Researcher: The target is a transcriptional repressor from Spirochaetaceae, possibly a single domain of it.

Target sequence: MTKKRQLVSDVLARKGTPLNAQQVYEEVEGSLDRATVYRTLKYLEELKHISSFIFDCNERGIERYYCTMDKGHQHYMHCHCCHHFFPVKKCPLGNELEVLEEETGFKVEQHSITLKGICRDCR

Starting minibinder sequence: GNSVLVLDKATYADGIATLIISYDREAFTFEVENSKEGKKVEVEQEPNTVTIRAEAEDDEDVVFEVRVFDKDGKLLAREIFIPPKN

The predicted pose of the binder on its target:
Amino acid sequence: MTKKRQLVSDVLARKGTPLNAQQVYEEVEGSLDRATVYRTLKYLEELKHISSFIFDCNERGIERYYCTMDKGHQHYMHCHCCHHFFPVKKCPLGNELEVLEEETGFKVEQHSITLKGICRDCR
Amino acid sequence: GNSVLVLDKATYADGIATLIISYDREAFTFEVENSKEGKKVEVEQEPNTVTIRAEAEDDEDVVFEVRVFDKDGKLLAREIFIPPKN
Repeated sequence: MTKKRQLVSDVLARKGTPLNAQQVYEEVEGSLDRATVYRTLKYLEELKHISSFIFDCNERGIERYYCTMDKGHQHYMHCHCCHHFFPVKKCPLGNELEVLEEETGFKVEQHSITLKGICRDCR
Repeated sequence: GNSVLVLDKATYADGIATLIISYDREAFTFEVENSKEGKKVEVEQEPNTVTIRAEAEDDEDVVFEVRVFDKDGKLLAREIFIPPKN
């Protein structure tokens, strides 16, 4: 992996939460210019070294966020004031999915949770 | 994930990159920002589609940010696109 690719990959690994392209650039702007960061993100995604998803924020519209490859179900909180994602370390559903499966007979094979709100620093 | 701004076609010929990008929802205005100062960018807008023609040499650090707005000027989406390489 080249120096440029390692720098960008390390930002995502160190932060541990999804970042949009501007937020990644801000972490390395002393070392890489904006175009290089953006091109590197697209290349790493094409190689499947990182992943991305789109997220709809009422104030900023739909925008792409980048993250490390997901090793399991990760849940996040998004602050609509600072536009950062915050991790949820423990699935908030607990055992409620098991209860739902027993009550309905439905087998849940996949779920995801997106929480939108205002972080502690922005309240 | 999927994107609501889709690169339909990208070609490169004679120092000119051409990108055709569509929005899969209702759109009224496209804005295109070129990261390279001094390069000419031509933008042609059709219903739900924007065509970008720009000077871009191979290996040149150029990216385009495309923003889409509704009829009231609300920003609906944005995405970055990179011209094709040789």

Modeller: All structures and binding effects here are computational predictions, not experimental measurements.

Researcher: The first trial is R25I/V63L/I82T, all in binder loops. Arg25 grazes target Ile62, Val63 rests on target Ala35 and Tyr38, and Ile82 lies against target Arg39 and Lys42. What happens?

Modeller: Predicted affinity is far lower, with no reliable bound arrangement. Reshaping two hydrophobic contacts may spoil the fit against the target's helix, but no substitution is isolated. The start remains the running best.

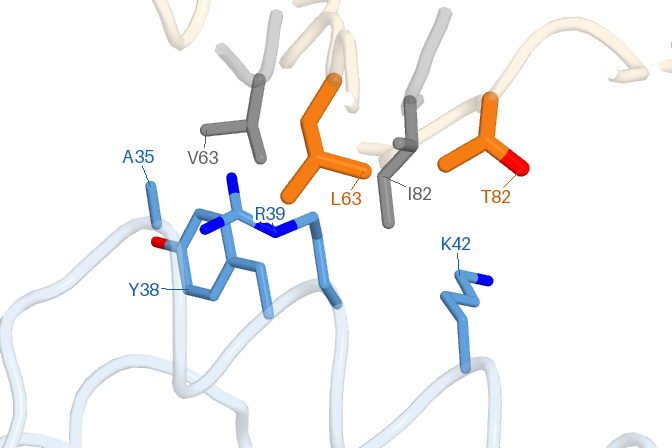
V63L/I82T near target Ala35, Tyr38, Arg39 and Lys42, with old side chains gray, new ones orange and target residues blue. Dashes in these pictures mark polar contacts in a single prediction; the text counts only contacts that most of the models share.

Researcher: What about S35K/L75I? In the binder's loops, Ser35 brushes target Ala35, and Leu75 just reaches target Arg60 and Gly61.

Modeller: The pair is predicted to impair binding severely, leaving the binder's placement uncertain. Perhaps the added lysine is repelled by the positively charged target helix.

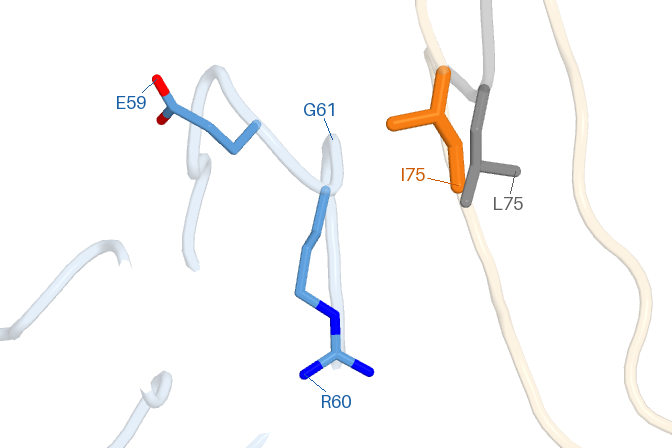
L75I beside target Glu59, Arg60 and Gly61.

Researcher: And N2V/I80Y? Binder loop residue Asn2 skims target Ile54 and Arg64, while Ile80, on the binder's seventh strand, sits against target Tyr38 and Lys42.

Modeller: Predicted affinity is lower. Val2 meets target Ile54, and Tyr80 keeps target Tyr38 but trades Lys42 for Ala21. The aromatic ring may fit this site less well than isoleucine.

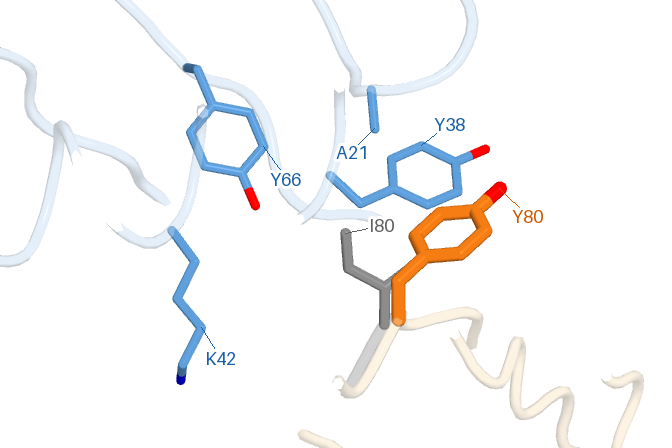
I80Y among target Ala21, Tyr38, Lys42 and Tyr66.

Researcher: L75D/I82D puts acids in the binder's loops, where leucine brushes target Arg60 and Gly61 and isoleucine contacts target Arg39 and Lys42. How does it fare?

Modeller: It is predicted to impair binding greatly, and no dependable complex emerges. Arginine and lysine have long hydrocarbon stems, so these sites may need nonpolar contact more than an opposite charge.

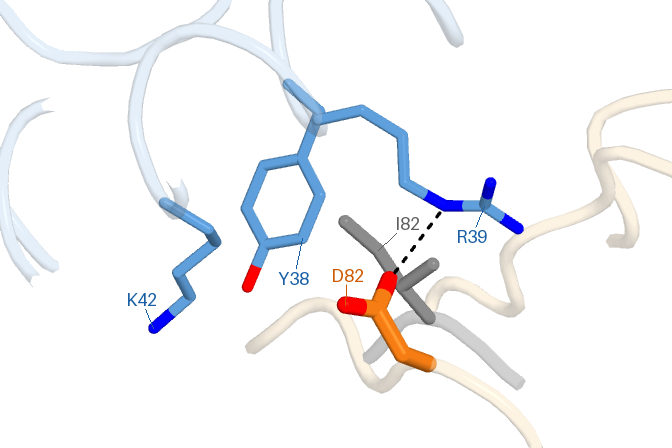
I82D near target Tyr38, Arg39 and Lys42.

Researcher: V4Y/V63Y/I80W adds aromatics. Binder loop residue Val4 touches target Ile62, while binder Val63 and Ile80 share target Tyr38. What follows?

Modeller: Lower predicted affinity. Tyr4 adds target Ile54 and Tyr63 adds target Arg34, but binder Trp80 and Ile82 both lose target Lys42. The extra bulk may displace the binder from that lysine.

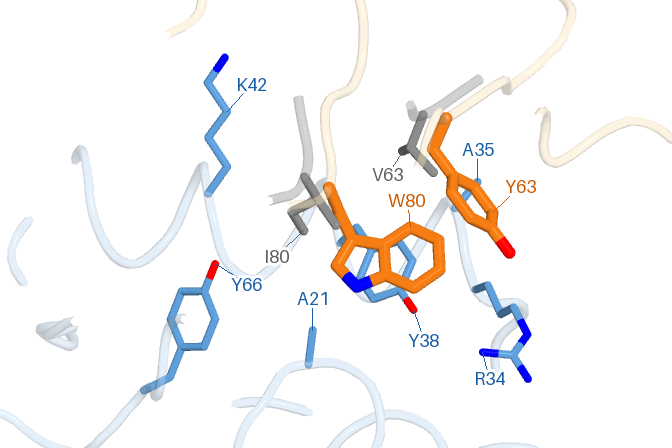
V63Y/I80W with target Arg34, Ala35, Tyr38 and Lys42.

Researcher: Next is D61S/A77K. Binder loop residue Asp61 forms a salt bridge with target Arg39, and Ala77, on the seventh strand, grazes target Gly61 and Ile62.

Modeller: Predicted affinity is much lower, without a trustworthy placement. Removing an acid and adding a base probably both disfavor this arginine-rich surface.

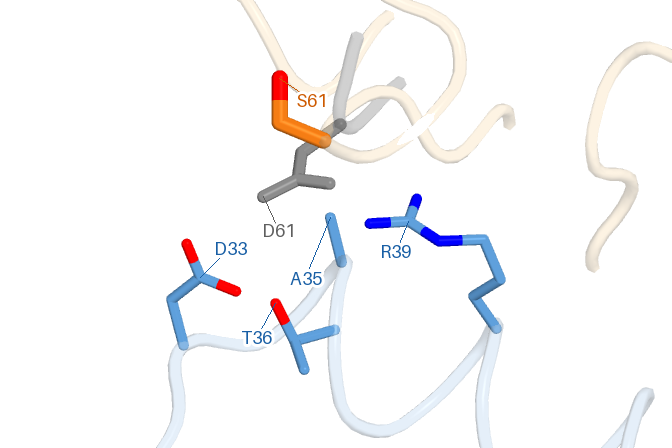
D61S overlaid on the earlier complex, near target Asp33 and Arg39.

Researcher: What does V4D/K74L/I80Q do? Binder Val4 covers target Ile62, loop residue Lys74 skims target Asn58, and Ile80 contacts target Tyr38 and Lys42.

Modeller: It is predicted to impair binding sharply, and the contacts cannot be assigned. A plausible cause is putting polar groups, which are costly to bury, at two hydrophobic contacts.

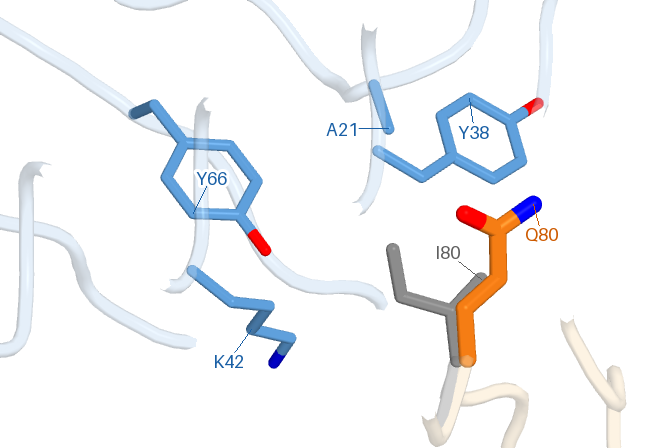
I80Q overlaid on the earlier complex, near target Tyr38 and Lys42.

Researcher: D61L/I82W changes two binder residues that touch target Arg39, the aspartate through its salt bridge. What is the result?

Modeller: Far lower predicted affinity, with no convincing bound structure. Leucine cannot pair with the arginine's charge, and tryptophan may be too large for its site.

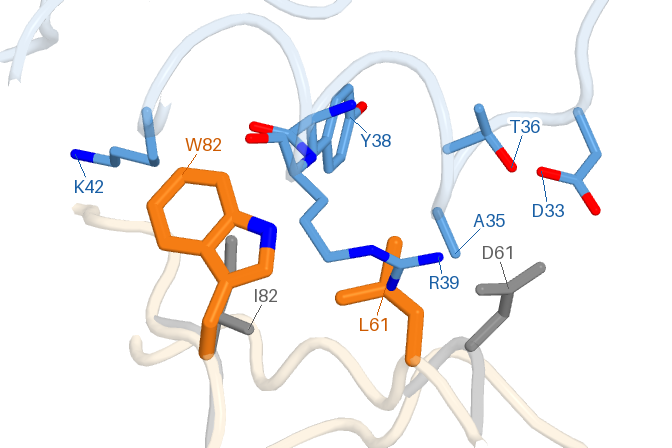
D61L/I82W overlaid on the earlier complex, near target Tyr38, Arg39 and Lys42.

Researcher: Consider V63P/A77V/R78I. Binder Val63 contacts target Ala35 and Tyr38, and Ala77 grazes target Gly61 and Ile62. Its strand neighbor Arg78 pairs backbones with target Ile62 and forms a salt bridge with target Glu63.

Modeller: Together they are predicted to impair binding heavily, leaving the interface unresolved. Proline may distort the loop, and isoleucine cannot keep the salt bridge, but their effects are inseparable here.

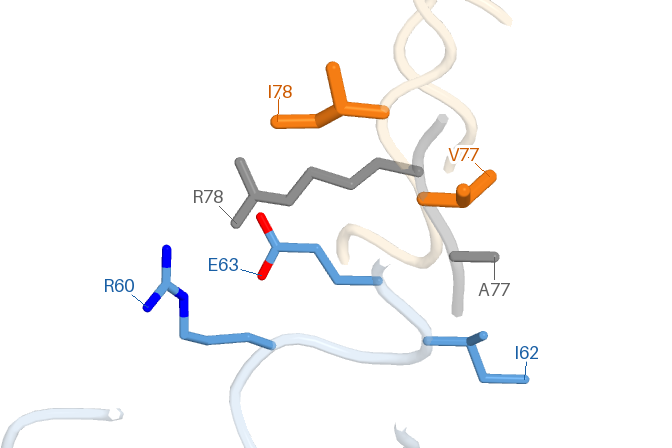
A77V/R78I overlaid on the earlier complex, near target Arg60, Ile62 and Glu63.

Researcher: How about K36Q/L75I? Binder loop residue Lys36 has no lasting target contact, and Leu75 lightly touches target Arg60 and Gly61.

Modeller: This pair is predicted to improve binding and becomes the running best. Ile75 settles against target Arg60, and binder Arg78 now contacts that arginine and hydrogen-bonds to its backbone. Gln36 makes no steady contact. Better seating, less positive charge, or both could explain the gain, which also casts suspicion on S35K in the earlier pairing with L75I.

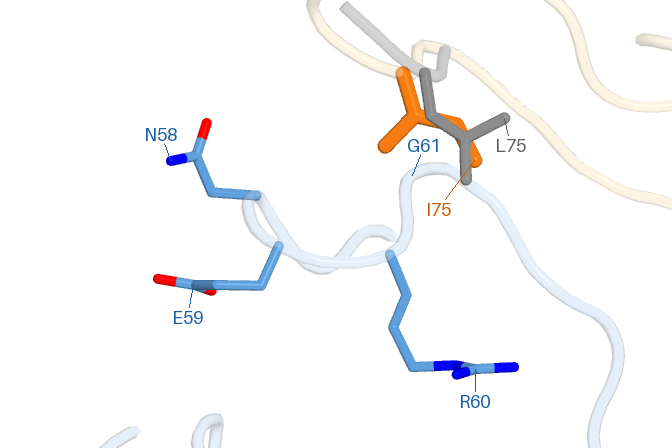
L75I beside target Asn58, Glu59, Arg60 and Gly61.

Researcher: On that background comes K74M/E79K. Binder Lys74 now hydrogen-bonds to target Asn58, and Glu79, on the seventh strand, forms salt bridges with target Lys42 and Arg64.

Modeller: Predicted affinity is far lower, and the binder has no clear position. A lysine between two positive target residues probably turns attraction into repulsion, and losing the hydrogen bond could add to the cost.

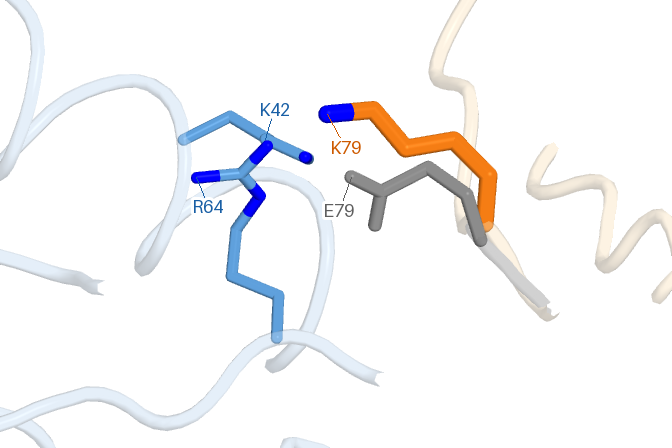
E79K overlaid on the earlier complex, near target Lys42 and Arg64.

Researcher: And A77L/I82W? Binder Ala77 still skims target Gly61 and Ile62, and Ile82 rests on target Arg39 and Lys42.

Modeller: These substitutions are predicted to impair binding greatly. Leu77 meets target Ile62, but Trp82 keeps only target Lys42. Binder Glu79 loses its salt bridge to that lysine and its close fit against target Arg64, suggesting that added bulk disturbs the strand.

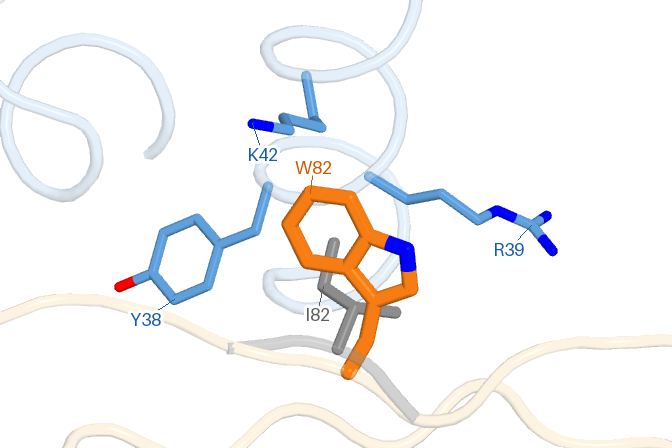
I82W beside target Tyr38, Arg39 and Lys42.

Researcher: Next is S3E/V43I/I82V. Binder loop residue Ser3 brushes target Ile54 and Arg64, Val43 on the fourth strand has no steady target contact, and Ile82 touches target Arg39 and Lys42.

Modeller: Predicted affinity is higher, so all three join the running best. Val82 keeps both contacts, Glu3 still only brushes its neighbors, and Ile43 stays off the interface. Binder Glu60 now lies against target Arg39. The smaller valine may let that loop settle, and the added acid may suit the positive surface, but no substitution can be credited alone.

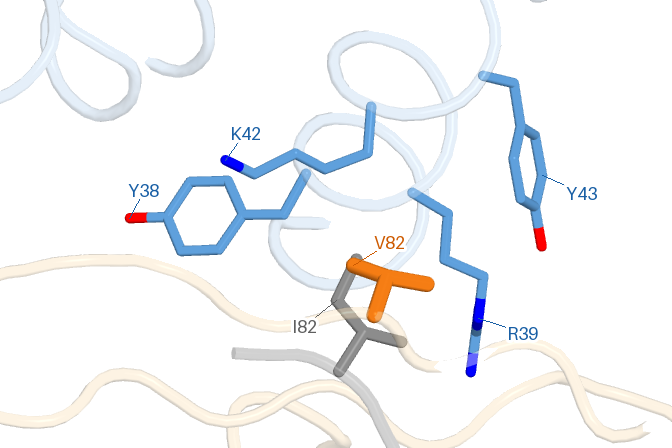
I82V among target Tyr38, Arg39, Lys42 and Tyr43.

Researcher: What of E60K/P84E, both in binder loops? Glu60 has a salt bridge with target Arg39, while Pro84 makes no lasting contact.

Modeller: The pair is predicted to impair binding. Lys60 loses touch with the target, and Glu84 sits near the like-charged target Glu46. Binder Asp61 loses hydrogen bonds to target Arg39 and Tyr43, and binder Ser35 leaves target Tyr38. Net charge is only modestly changed, so misplaced charges are a likely cause.

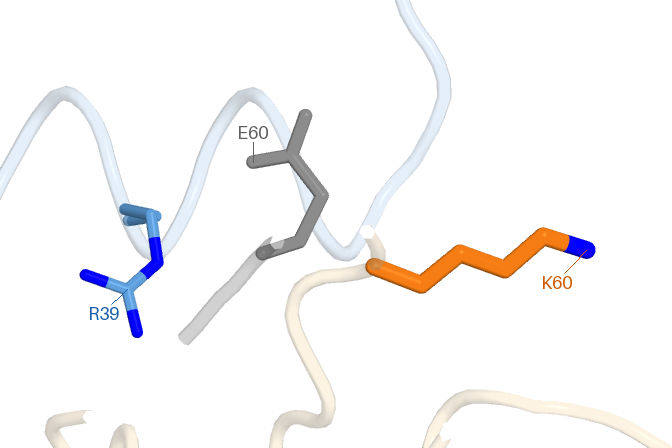
E60K beside target Arg39.

Researcher: In D61E/R78H, binder Asp61 starts with those hydrogen bonds to target Arg39 and Tyr43, and Arg78 engages target Arg60, Ile62 and Glu63. What happens?

Modeller: Predicted affinity is much lower, with no credible complex. Glutamate keeps the charge but may be too long, while histidine lacks arginine's reach and is mostly neutral.

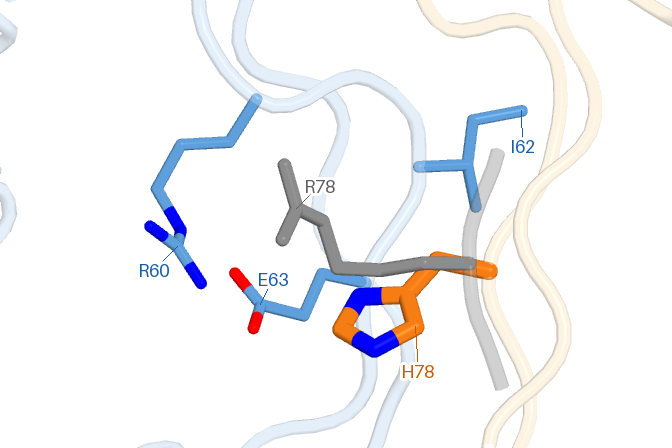
R78H overlaid on the earlier complex, near target Arg60, Ile62 and Glu63.

Researcher: D61A/L76F/R78M changes the same two binder residues, plus Leu76, whose backbone hydrogen-bonds to target Ile62 from the seventh strand.

Modeller: This set is predicted to impair binding severely, and its contacts are uncertain. Alanine and methionine give up polar side-chain interactions, which may explain it. The phenylalanine's share is unknown.

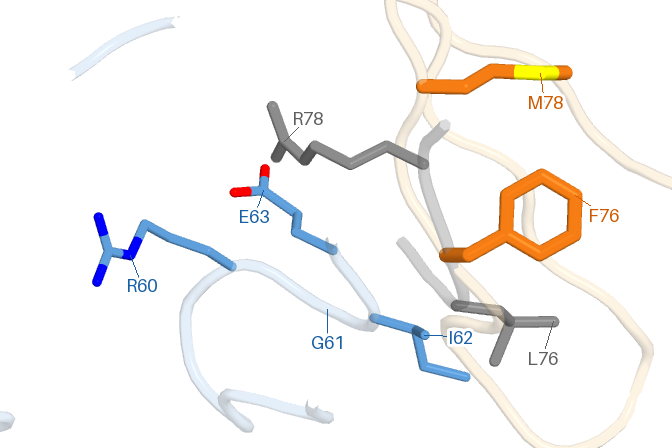
L76F/R78M with target Arg60, Gly61, Ile62 and Glu63.

Researcher: How does V4I/S35W/I80Y fare? Binder Val4 touches target Ile62, Ser35 now rests on target Ala35 and Tyr38, and Ile80 contacts target Tyr38 and Lys42, with a backbone hydrogen bond to the lysine.

Modeller: Predicted affinity is far lower. On the target, Ile4 adds Ile54 and Glu63, Trp35 moves to Arg34, and Tyr80 trades Lys42 for Ala21. Binder Glu60 no longer lies against target Arg39, and binder Asp61 loses both hydrogen bonds and approaches the like-charged target Asp33. The large rings may shift the binder along the helix, costing more than the new contacts repay.

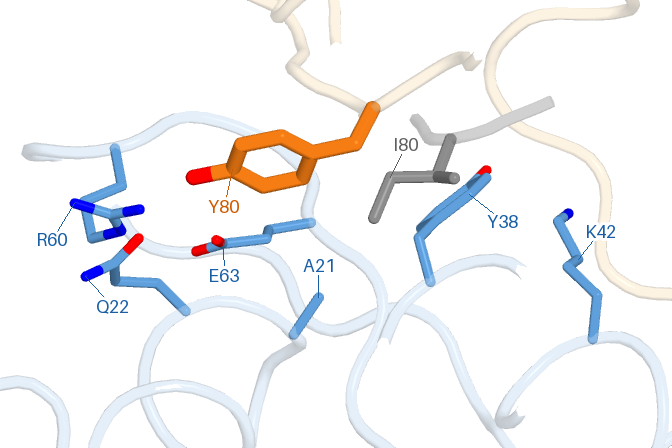
I80Y near target Ala21, Tyr38 and Lys42.

Researcher: What about N2E/E33M/E79G? Binder Asn2 now lies against target Ile54, Glu33 on the third strand has no steady contact, and Glu79 bridges target Lys42 and Arg64.

Modeller: It is predicted to impair binding greatly, with no reliable placement. Glycine cannot form the salt bridges and may loosen the strand, though the other substitutions could contribute.

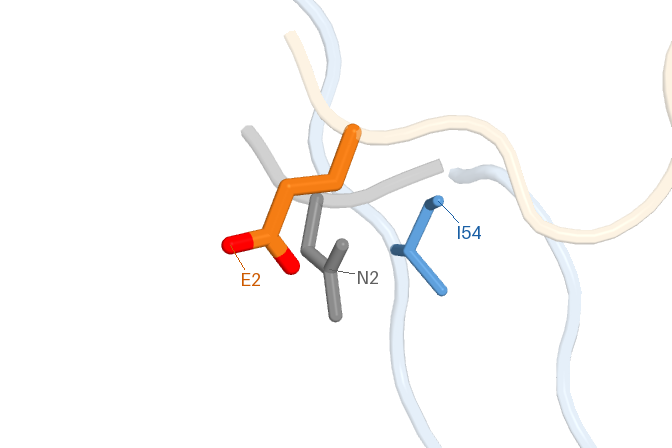
N2E beside target Ile54.

Researcher: And R67K/I75V? Binder Arg67, on the sixth strand, has no lasting target contact, and Ile75 rests on target Arg60.

Modeller: Predicted affinity is essentially unchanged, so the running best stands. Val75 keeps target Arg60, Lys67 stays off the interface, and binder Lys74 settles against target Asn58. Either branched side chain seems adequate at position 75.

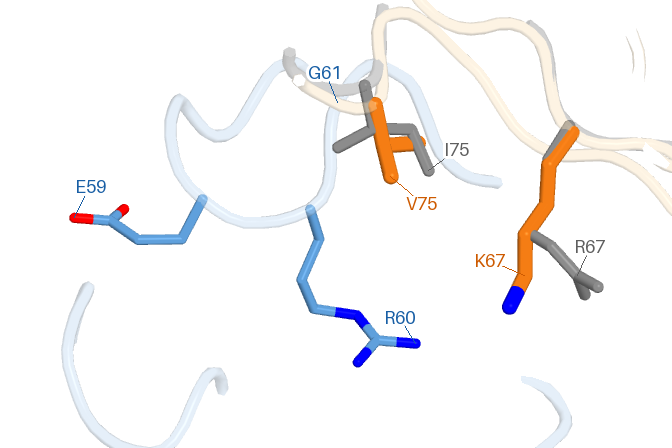
R67K/I75V with target Glu59, Arg60 and Gly61.

Researcher: Which design is best overall?

Modeller: The one carrying S3E/K36Q/V43I/L75I/I82V. Its predicted affinity is far higher than the start's, and its interface is modelled with confidence.

Final sequence: GNEVLVLDKATYADGIATLIISYDREAFTFEVENSQEGKKVEIEQEPNTVTIRAEAEDDEDVVFEVRVFDKDGKILAREIFVPPKN

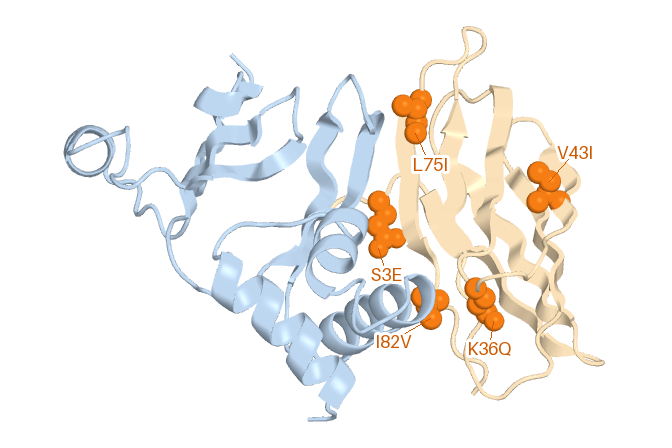
The final complex, with the target pale blue, the binder pale orange and side chains that differ from the start as orange spheres.

Researcher: What does this target want from a binder?

Modeller: The predictions favor a strand that pairs backbones with target Ile62 through binder Leu76 and Arg78, with the arginine also reaching target Arg60 and Glu63. They favor well-placed acids: binder Glu79 between target Lys42 and Arg64, Glu60 at target Arg39, and Asp61 by target Arg39 and Tyr43.

Compact binder side chains supply the rest: Val4 on target Ile62, Ser35 and Val63 on target Ala35 and Tyr38, isoleucine or valine at 75 on target Arg60, Ile80 on target Tyr38 and Lys42, and Val82 on target Arg39 and Lys42.

They disfavor large aromatics or polar residues at binder positions 80 and 82, new lysines facing the positive surface, and replacing Asp61, Arg78 or Glu79. Every trial combines substitutions, so these preferences for single positions remain inferences.